# Fitting a nanobody to GrdX, swap by swap

A phenylalanine near the C-terminal end of GrdX, a protein from Acetomicrobium, is the most distinctive residue of the site considered here. It lies in a helix, in a stretch that mixes hydrophobic and acidic residues.

Target sequence: MIIISNNQRVTSFFNENEKVIFVEGSPLRVLREAKKYVHIGYALYGHPLAGNDRLWVNPYRTVVLVGPYKTINSRSVVAIEESIERLCYCVSYFDMNPSRLDDYSLIDYELLISMFPMQEFLIEDEKEVLL

Starting nanobody (VHH): QVQLVESGGGLVQAGDSLRLSCAASGRTSSPYGLGWFRQAPGKERERVASIHVIIGKTDYADSVKGRFTISRDNAKRTLYLQMNTLKPEDTAVYYCAAIDPRKRYYWGQGTQVTVSS

Predicted structure:
């Protein structure tokens, strides 16, 4: 599993067993880094643009990848390429107000944590989170 | 496939300590949750202790709090359960478990712990 993020809250909370990649810059740089791994056989864990208001205002982004697999996941390729294209149109909308940055950082972190439920040992097999 | 193998079980007296180990072998997964479970004869399997790898949070059943400690050695890919002040009520088959990003559970074969008075 690989976690790629521009959010120091995410990258500083990590243990040494998981591969974490910190990326300086916008969410677009995070997606471009993730694209490199998708093209060598990693699959996206969830949609790279999933979440409430994270499409165009939250300056923080975290992407989770699993694998690598022997074959390239075509759904992940489509999802990452379309997400990069969409963010290219949204770059000017990232909210960089210093008074809100901590809240945005927390929102991105909480979205990451919600992808890994554990107090509920009920696993729905139809909830395949790989694209 | 990931295989989980428990060891360190046995027969001990009440008040003794015991350390269980769980080694992961085979194809590596990146589990986000690790835990110990136990099942006594005629009872349902219950959670004893767990680690959430991403959050770094540990959790314990009330019956073992203050006596049992879950830990792991990342370099050895090994999960531990330190069991102190053992009681006859702790007699069970102990299983290690992991949950991977696909939300699939992997179980070991179990190791017997028997605590005599």
């Amino acid at each position: 599993m690989i976690i790629i993020s521009n959010n120091q809250r995410v990258t500083s909370f990590f243990n040494e067993n998981e591969k974490v990649i910190f990326v300086e810059g916008s969410p677009l740089r995070v997606l471009r880094e993730a694209k490199k791994y998708v093209h060598i056989g990693y699959a996206l864990y969830g949609h790279p643009l999933a979440g409430n208001d994270r499409l165009w205002v939250n300056p923080y982004r975290t992407v989770v990848l699993v694998g690598p697999y022997k074959t390239i996941n075509s759904r992940s390729v489509v999802a990452i390429e379309e997400s990069i294209e969409r963010l290219c149109y949204c770059v000017s909308y990232f909210d960089m107000n210093p008074s809100r940055l901590d809240d945005y950082s927390l929102i991105d972190y909480e979205l990451l944590i919600s992808m890994f439920p554990m107090q509920e040992f009920l696993i729905e097999d139809e909830k395949e989170v790989l694209l | 496939q990931v295989q989980l193998v428990e060891s360190g079980g046995g027969l001990v007296q009440a008040g003794d300590s015991l350390r269980l180990s769980c080694a992961a072998s085979g194809r590596t997964s990146s589990p986000y949750g690790l835990g110990w479970f136990r099942q006594a004869p005629g009872k349902e399997r219950e959670r004893v202790a767990s680690i959430h790898v991403i959050i770094g949070k540990t959790d314990y059943a009330d019956s073992v709090k203050g006596r049992f400690t879950i830990s792991r050695d990342n370099a050895k890919r090994t999960l531990y359960l330190q069991m102190n002040t053992l009681k006859p009520e702790d007699t069970a088959v102990y299983y290690c478990a992991a949950i991977d990003p696909r939300k699939r559970y992997y179980w070991g074969q179990g190791t017997q712990v028997t605590v005599s008075s």

Numbering runs sequentially along each chain and follows no antibody scheme. All structures and binding effects here are computed, and only experiments could confirm them. Each variant is compared with the parent, meaning the best design so far.

## 1. Positions 27 and 32

Proline in place of Arg27 and arginine in place of Tyr32, both in the binder's CDR1, are predicted to impair binding. Proline restricts the backbone, while arginine replaces an aromatic ring with a flexible cation. Neither the starting design nor this variant has a reliable placement on GrdX, so contacts cannot explain the loss. The starting design remains the parent.

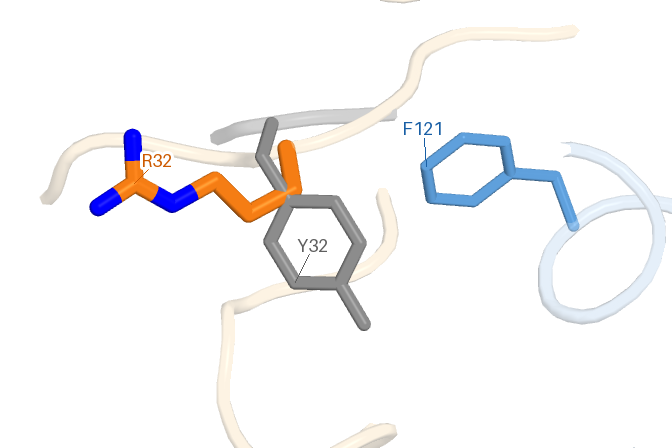
Arginine in place of Tyr32 near target Phe121, with the old binder laid onto the new pose, the old side chain gray, the new one orange and target residues blue. Here and below, any dashes link polar atoms that lie close in one sampled model; only those that persist from model to model count as bonds in the text.

## 2. Positions 55 and 105

Tryptophan in place of both Ile55 in CDR2 and Tyr105 in CDR3 is computed to be unfavorable. Both loops gain aromatic surface, but the binder's position stays uncertain, and the swaps are dropped.

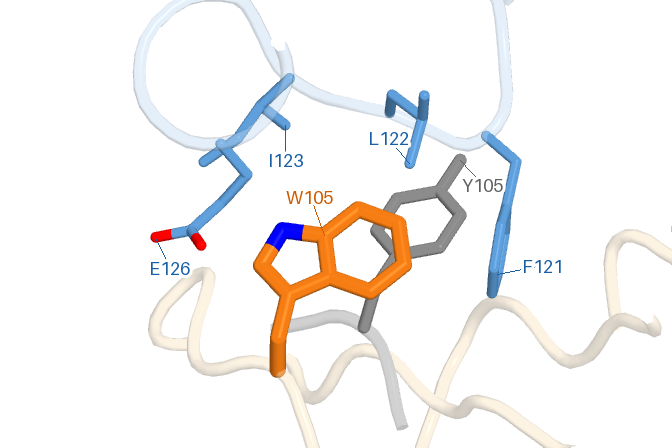
Tryptophan in place of Tyr105, with target Phe121, Leu122, Ile123 and Glu126.

## 3. Positions 52 and 53

Leucine in place of both His52 and Val53 gives a predicted loss. CDR2 becomes greasier and gives up a ring that can form hydrogen bonds. With no dependable pose, the cause stays open, and the parent stands.

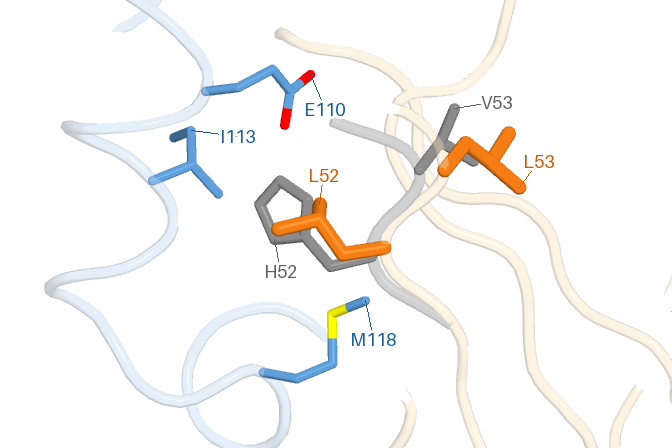
Leucines in place of His52 and Val53, with the old binder overlaid on the new pose beside target Glu110, Ile113 and Met118.

## 4. Position 32

Tryptophan in place of Tyr32 is expected to reduce affinity. This CDR1 position stays aromatic, but the larger ring alone does not settle the binder onto the target. Tyrosine stays.

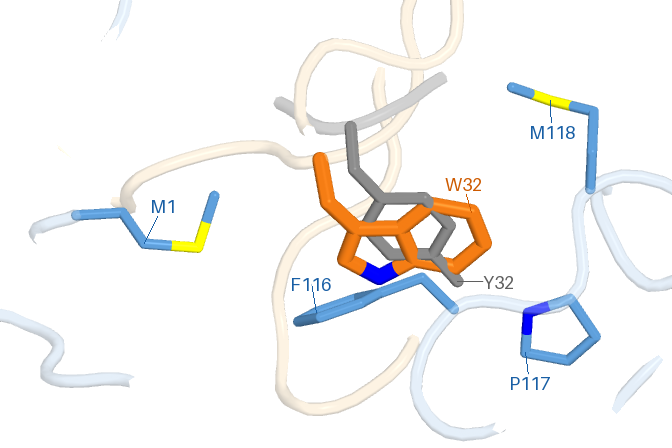
Tryptophan in place of Tyr32, with target Met1, Phe116, Pro117 and Met118.

## 5. Positions 33 and 55

With tryptophan in place of Gly33 in CDR1 and phenylalanine in place of Ile55 in CDR2, the result is a predicted loss. Both swaps add bulk, and the first also removes glycine's backbone freedom. The complex is too uncertain to show which matters, and neither is kept.

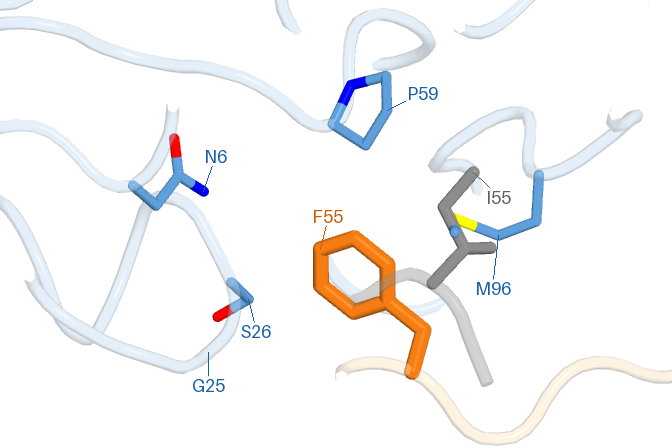
Phenylalanine in place of Ile55, with the old binder overlaid on the new pose beside target Asn6, Gly25, Ser26, Pro59 and Met96.

## 6. Positions 51 and 53

Asparagine in place of Ile51, with proline in place of Val53, is predicted to impair binding. A polar group at a usually inward-facing position and a stiffer backbone might distort CDR2, though no trustworthy pose supports that inference. The parent is unchanged.

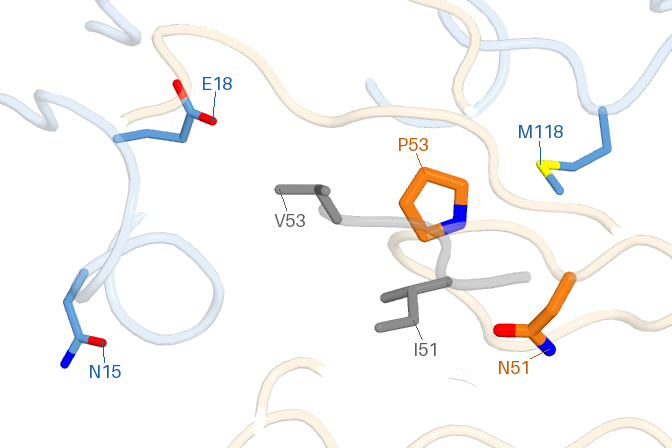
Asparagine in place of Ile51 and proline in place of Val53, with target Asn15, Glu18 and Met118.

## 7. Position 52

Tyrosine in place of His52 is computed to be unfavorable. CDR2 keeps a ring with hydrogen-bonding ability, now with a longer reach. The binding mode remains unresolved, and histidine is retained.

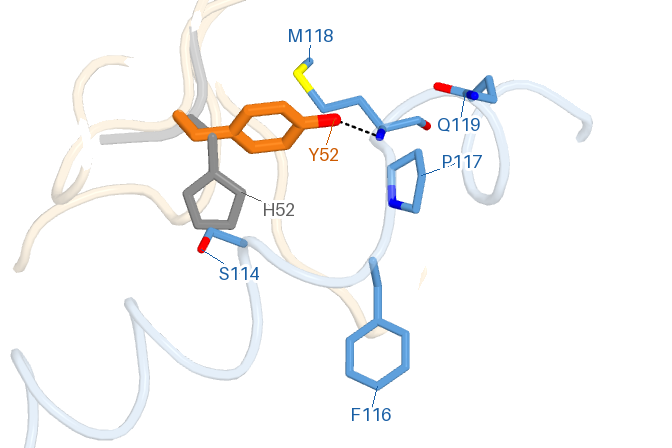
Tyrosine in place of His52, with the old binder overlaid on the new pose beside target Ser114, Phe116, Pro117, Met118 and Gln119.

## 8. Positions 32 and 104

Leucine in place of Tyr32 and tyrosine in place of Arg104 are together expected to reduce affinity. CDR1 loses a ring, while CDR3 gains one at the cost of a positive charge. There are no reliable contacts to interpret, and the pair is discarded.

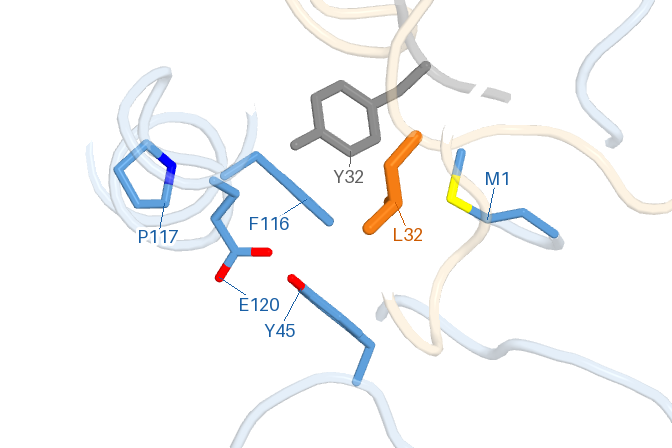
Leucine in place of Tyr32, with target Met1, Tyr45, Phe116, Pro117 and Glu120.

## 9. Positions 27 and 32

Glutamine in place of Arg27 plus histidine in place of Tyr32 brings a predicted loss. CDR1 stays polar, with less charge and a smaller ring, but the binder still finds no definite position. The starting design is still the parent.

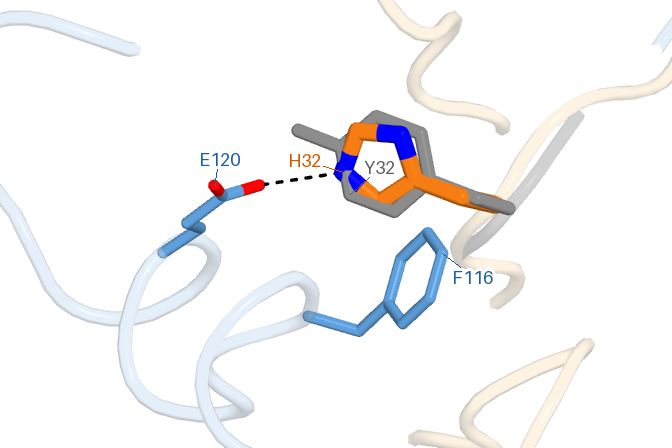
Histidine in place of Tyr32, with the old binder overlaid on the new pose beside target Phe116 and Glu120.

## 10. Position 99

Leucine in place of Ile99, in CDR3, is predicted to improve binding. The binder now adopts a well-defined pose, with Leu99 resting against target Phe121.

The two side chains are isomers, so the difference lies mainly in shape. Isoleucine branches right beside the backbone and leucine one carbon farther out, which plausibly fits the target's ring better. This variant becomes the parent.

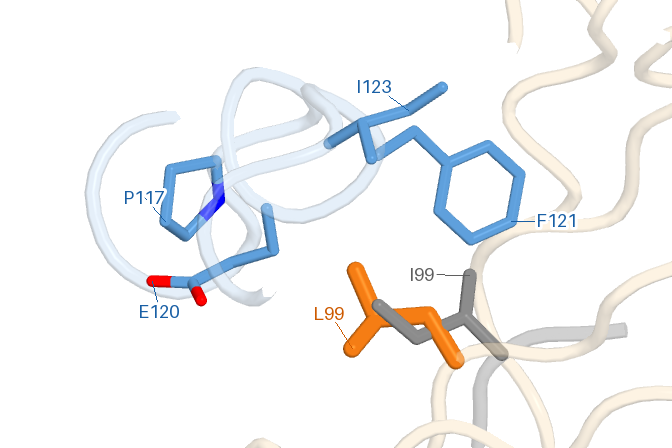
Leucine in place of Ile99, with target Pro117, Glu120, Phe121 and Ile123.

## 11. Position 33

Arginine in place of Gly33 causes a large predicted loss. In the parent, this CDR1 glycine just grazes target Met118 and Phe121, and with arginine the defined pose disappears. A residue that reaches the target without a side chain probably has little room for one, especially a long, charged one beside two hydrophobic groups. Glycine stays.

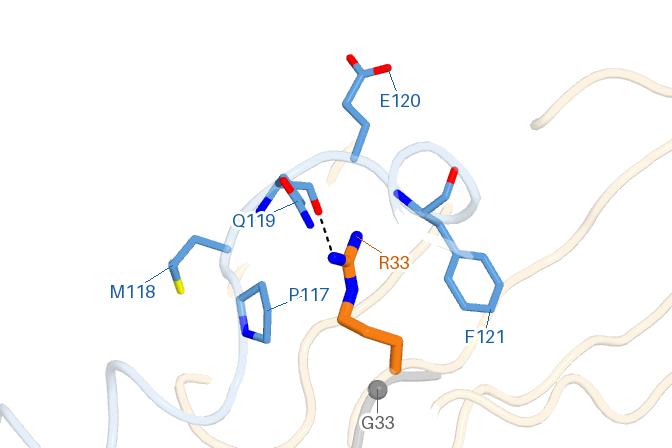
Arginine in place of Gly33, with target Pro117, Met118, Gln119, Glu120 and Phe121.

## 12. Positions 51 and 55

Valine in place of Ile51 and leucine in place of Ile55 leave predicted binding essentially unchanged. Both CDR2 residues keep their roles: position 51 brushes target Met118, and position 55 lies against target Ile113. These contacts seem to tolerate modest changes in aliphatic shape. Binder Tyr105 also gains a hydrogen bond to the backbone of target Glu120, without a net benefit. The swaps are not carried forward.

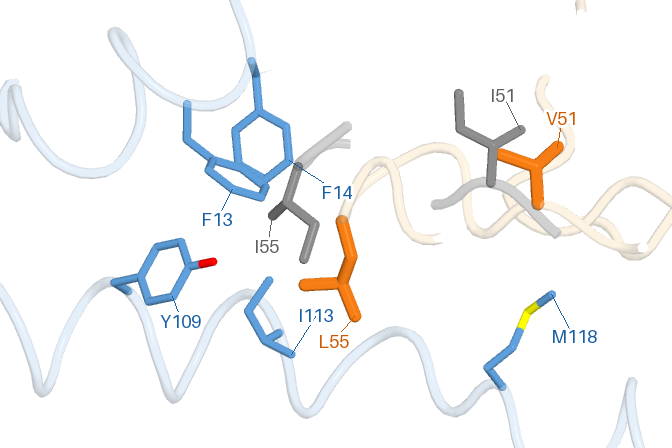
Valine in place of Ile51 and leucine in place of Ile55, with target Phe13, Phe14, Tyr109, Ile113 and Met118.

## 13. Position 50

Methionine in place of Ser50 is expected to reduce affinity. The small CDR2 serine sits against target Phe121, and the variant can no longer be placed reliably. Methionine often pairs well with aromatic rings, but here it may occupy space that the ring needs. The parent keeps serine.

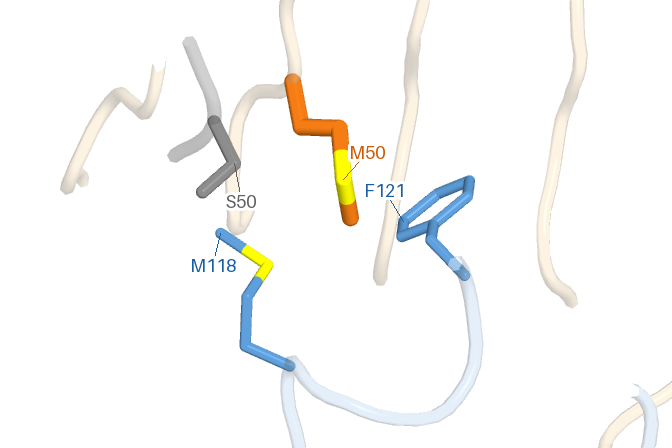
Methionine in place of Ser50, with target Met118 and Phe121.

## 14. Position 50

Lysine in place of Ser50 is computed to be unfavorable. The serine's contact with target Phe121 again gives way to an uncertain pose. Burying a charge could contribute, but neutral methionine also brings a predicted loss, so excess length is the simpler inference. Serine is retained.

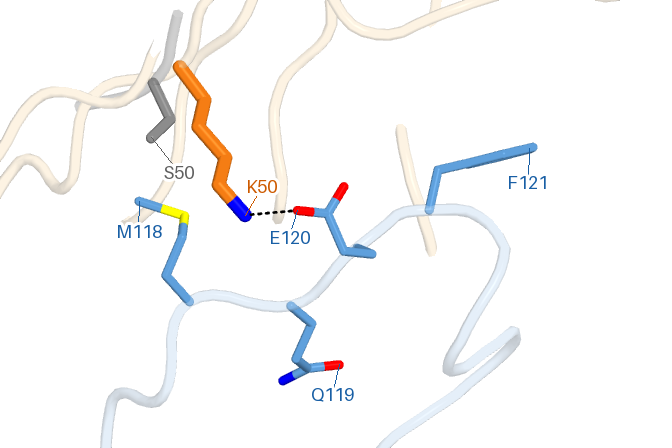
Lysine in place of Ser50, with target Met118, Gln119, Glu120 and Phe121.

## 15. Positions 54 and 105

Tryptophan in place of Ile54 in CDR2 and lysine in place of Tyr105 in CDR3 are expected to enhance affinity. Ile54 contacts target Met1, Phe14 and Phe116. Tryptophan keeps those partners and reaches Phe13 and Ile113 as well, spreading its broad ring over a hydrophobic patch.

Tyr105 has no consistent partner on the target. Lys105 lies along target Phe121 and Asp125, hydrogen-bonds to the backbone of Phe121 and Ile123, and forms a salt bridge with Asp125. Its hydrocarbon stem and charged tip appear well matched to this greasy, acidic stretch.

Elsewhere, binder Val53, Asn74 and Pro101 lose touch with target Glu18, Asn17 and Val66, respectively. Either swap or both could drive the gain, and both enter the new parent.

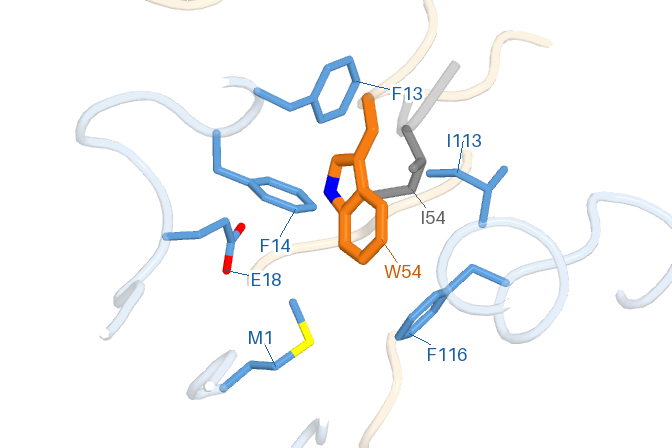
Tryptophan in place of Ile54, with the old binder overlaid on the new pose beside target Met1, Phe13, Phe14, Glu18, Ile113 and Phe116.

## 16. Positions 32 and 104

Tryptophan in place of Tyr32 in CDR1, with glycine in place of Arg104 in CDR3, yields a predicted gain. Tyr32 leans on target Phe116 and hydrogen-bonds to the backbone of Pro117. Trp32 preserves both interactions, adding a hydrogen bond to the Phe116 backbone and contact with Glu120.

Gly104 gives up the arginine's contact with target Glu128 and has no lasting partner, while nearby binder Arg102 gains a hydrogen bond to the backbone of target Pro68. Glycine may let CDR3 rearrange.

The same tryptophan is computed to be unfavorable in variant 4. It may help only once other swaps have established the pose, or the glycine may supply the gain. This variant cannot separate the two, and both are kept.

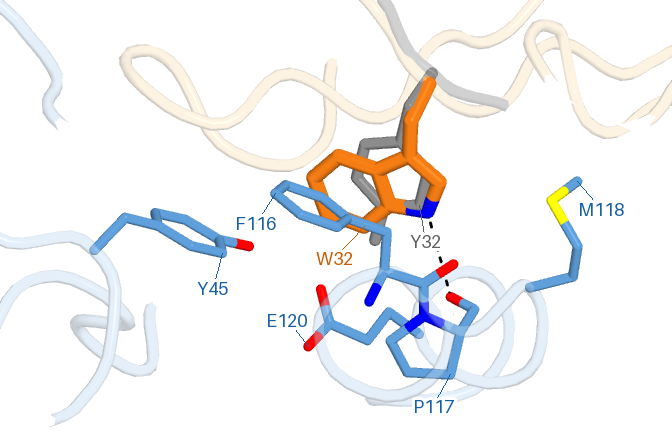
Tryptophan in place of Tyr32, with target Tyr45, Phe116, Pro117, Met118 and Glu120.

## The resulting design

Variant 16 is the best overall, carrying Trp32, Trp54, Leu99, Gly104 and Lys105. Its predicted binding is far better than that of the starting design, and its interface is modelled with confidence.

Final sequence: QVQLVESGGGLVQAGDSLRLSCAASGRTSSPWGLGWFRQAPGKERERVASIHVWIGKTDYADSVKGRFTISRDNAKRTLYLQMNTLKPEDTAVYYCAALDPRKGKYWGQGTQVTVSS

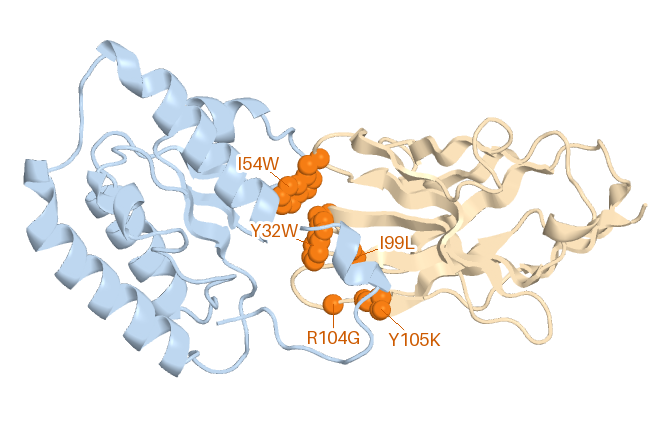
The whole final complex, with the target pale blue, the binder pale orange and side chains that differ from the start as orange spheres.

## What GrdX wants from a binder

The predictions favor a close fit around target Phe121, supplied by binder Ser50, Ala97, Leu99, Lys105 and framework Phe37. Leucine at 99 is the only gain traced to a single swap. Positions 33 and 50 appear to need small residues.

They also favor hydrophobic cover for the patch formed by target Met1, Phe13, Phe14, Ile113 and Phe116. That means a broad aromatic at binder position 54 and an aliphatic side chain at 55, which provides the Ile113 contact in the final model.

Around these patches, the favored design hydrogen-bonds to the target's backbone through Trp32, His52, Arg102 and Lys105, while binder Pro101 rests on target Met1, Tyr45 and Phe116. The salt bridge to target Asp125 is absent from the final contacts, so it is a less secure feature to build on. Support for Trp32, Trp54, Gly104 and Lys105 comes only from paired swaps.

The predictions argue against long side chains at binder position 50 and especially against arginine at 33. They also give no support to adding aromatic bulk before the binder has a settled pose.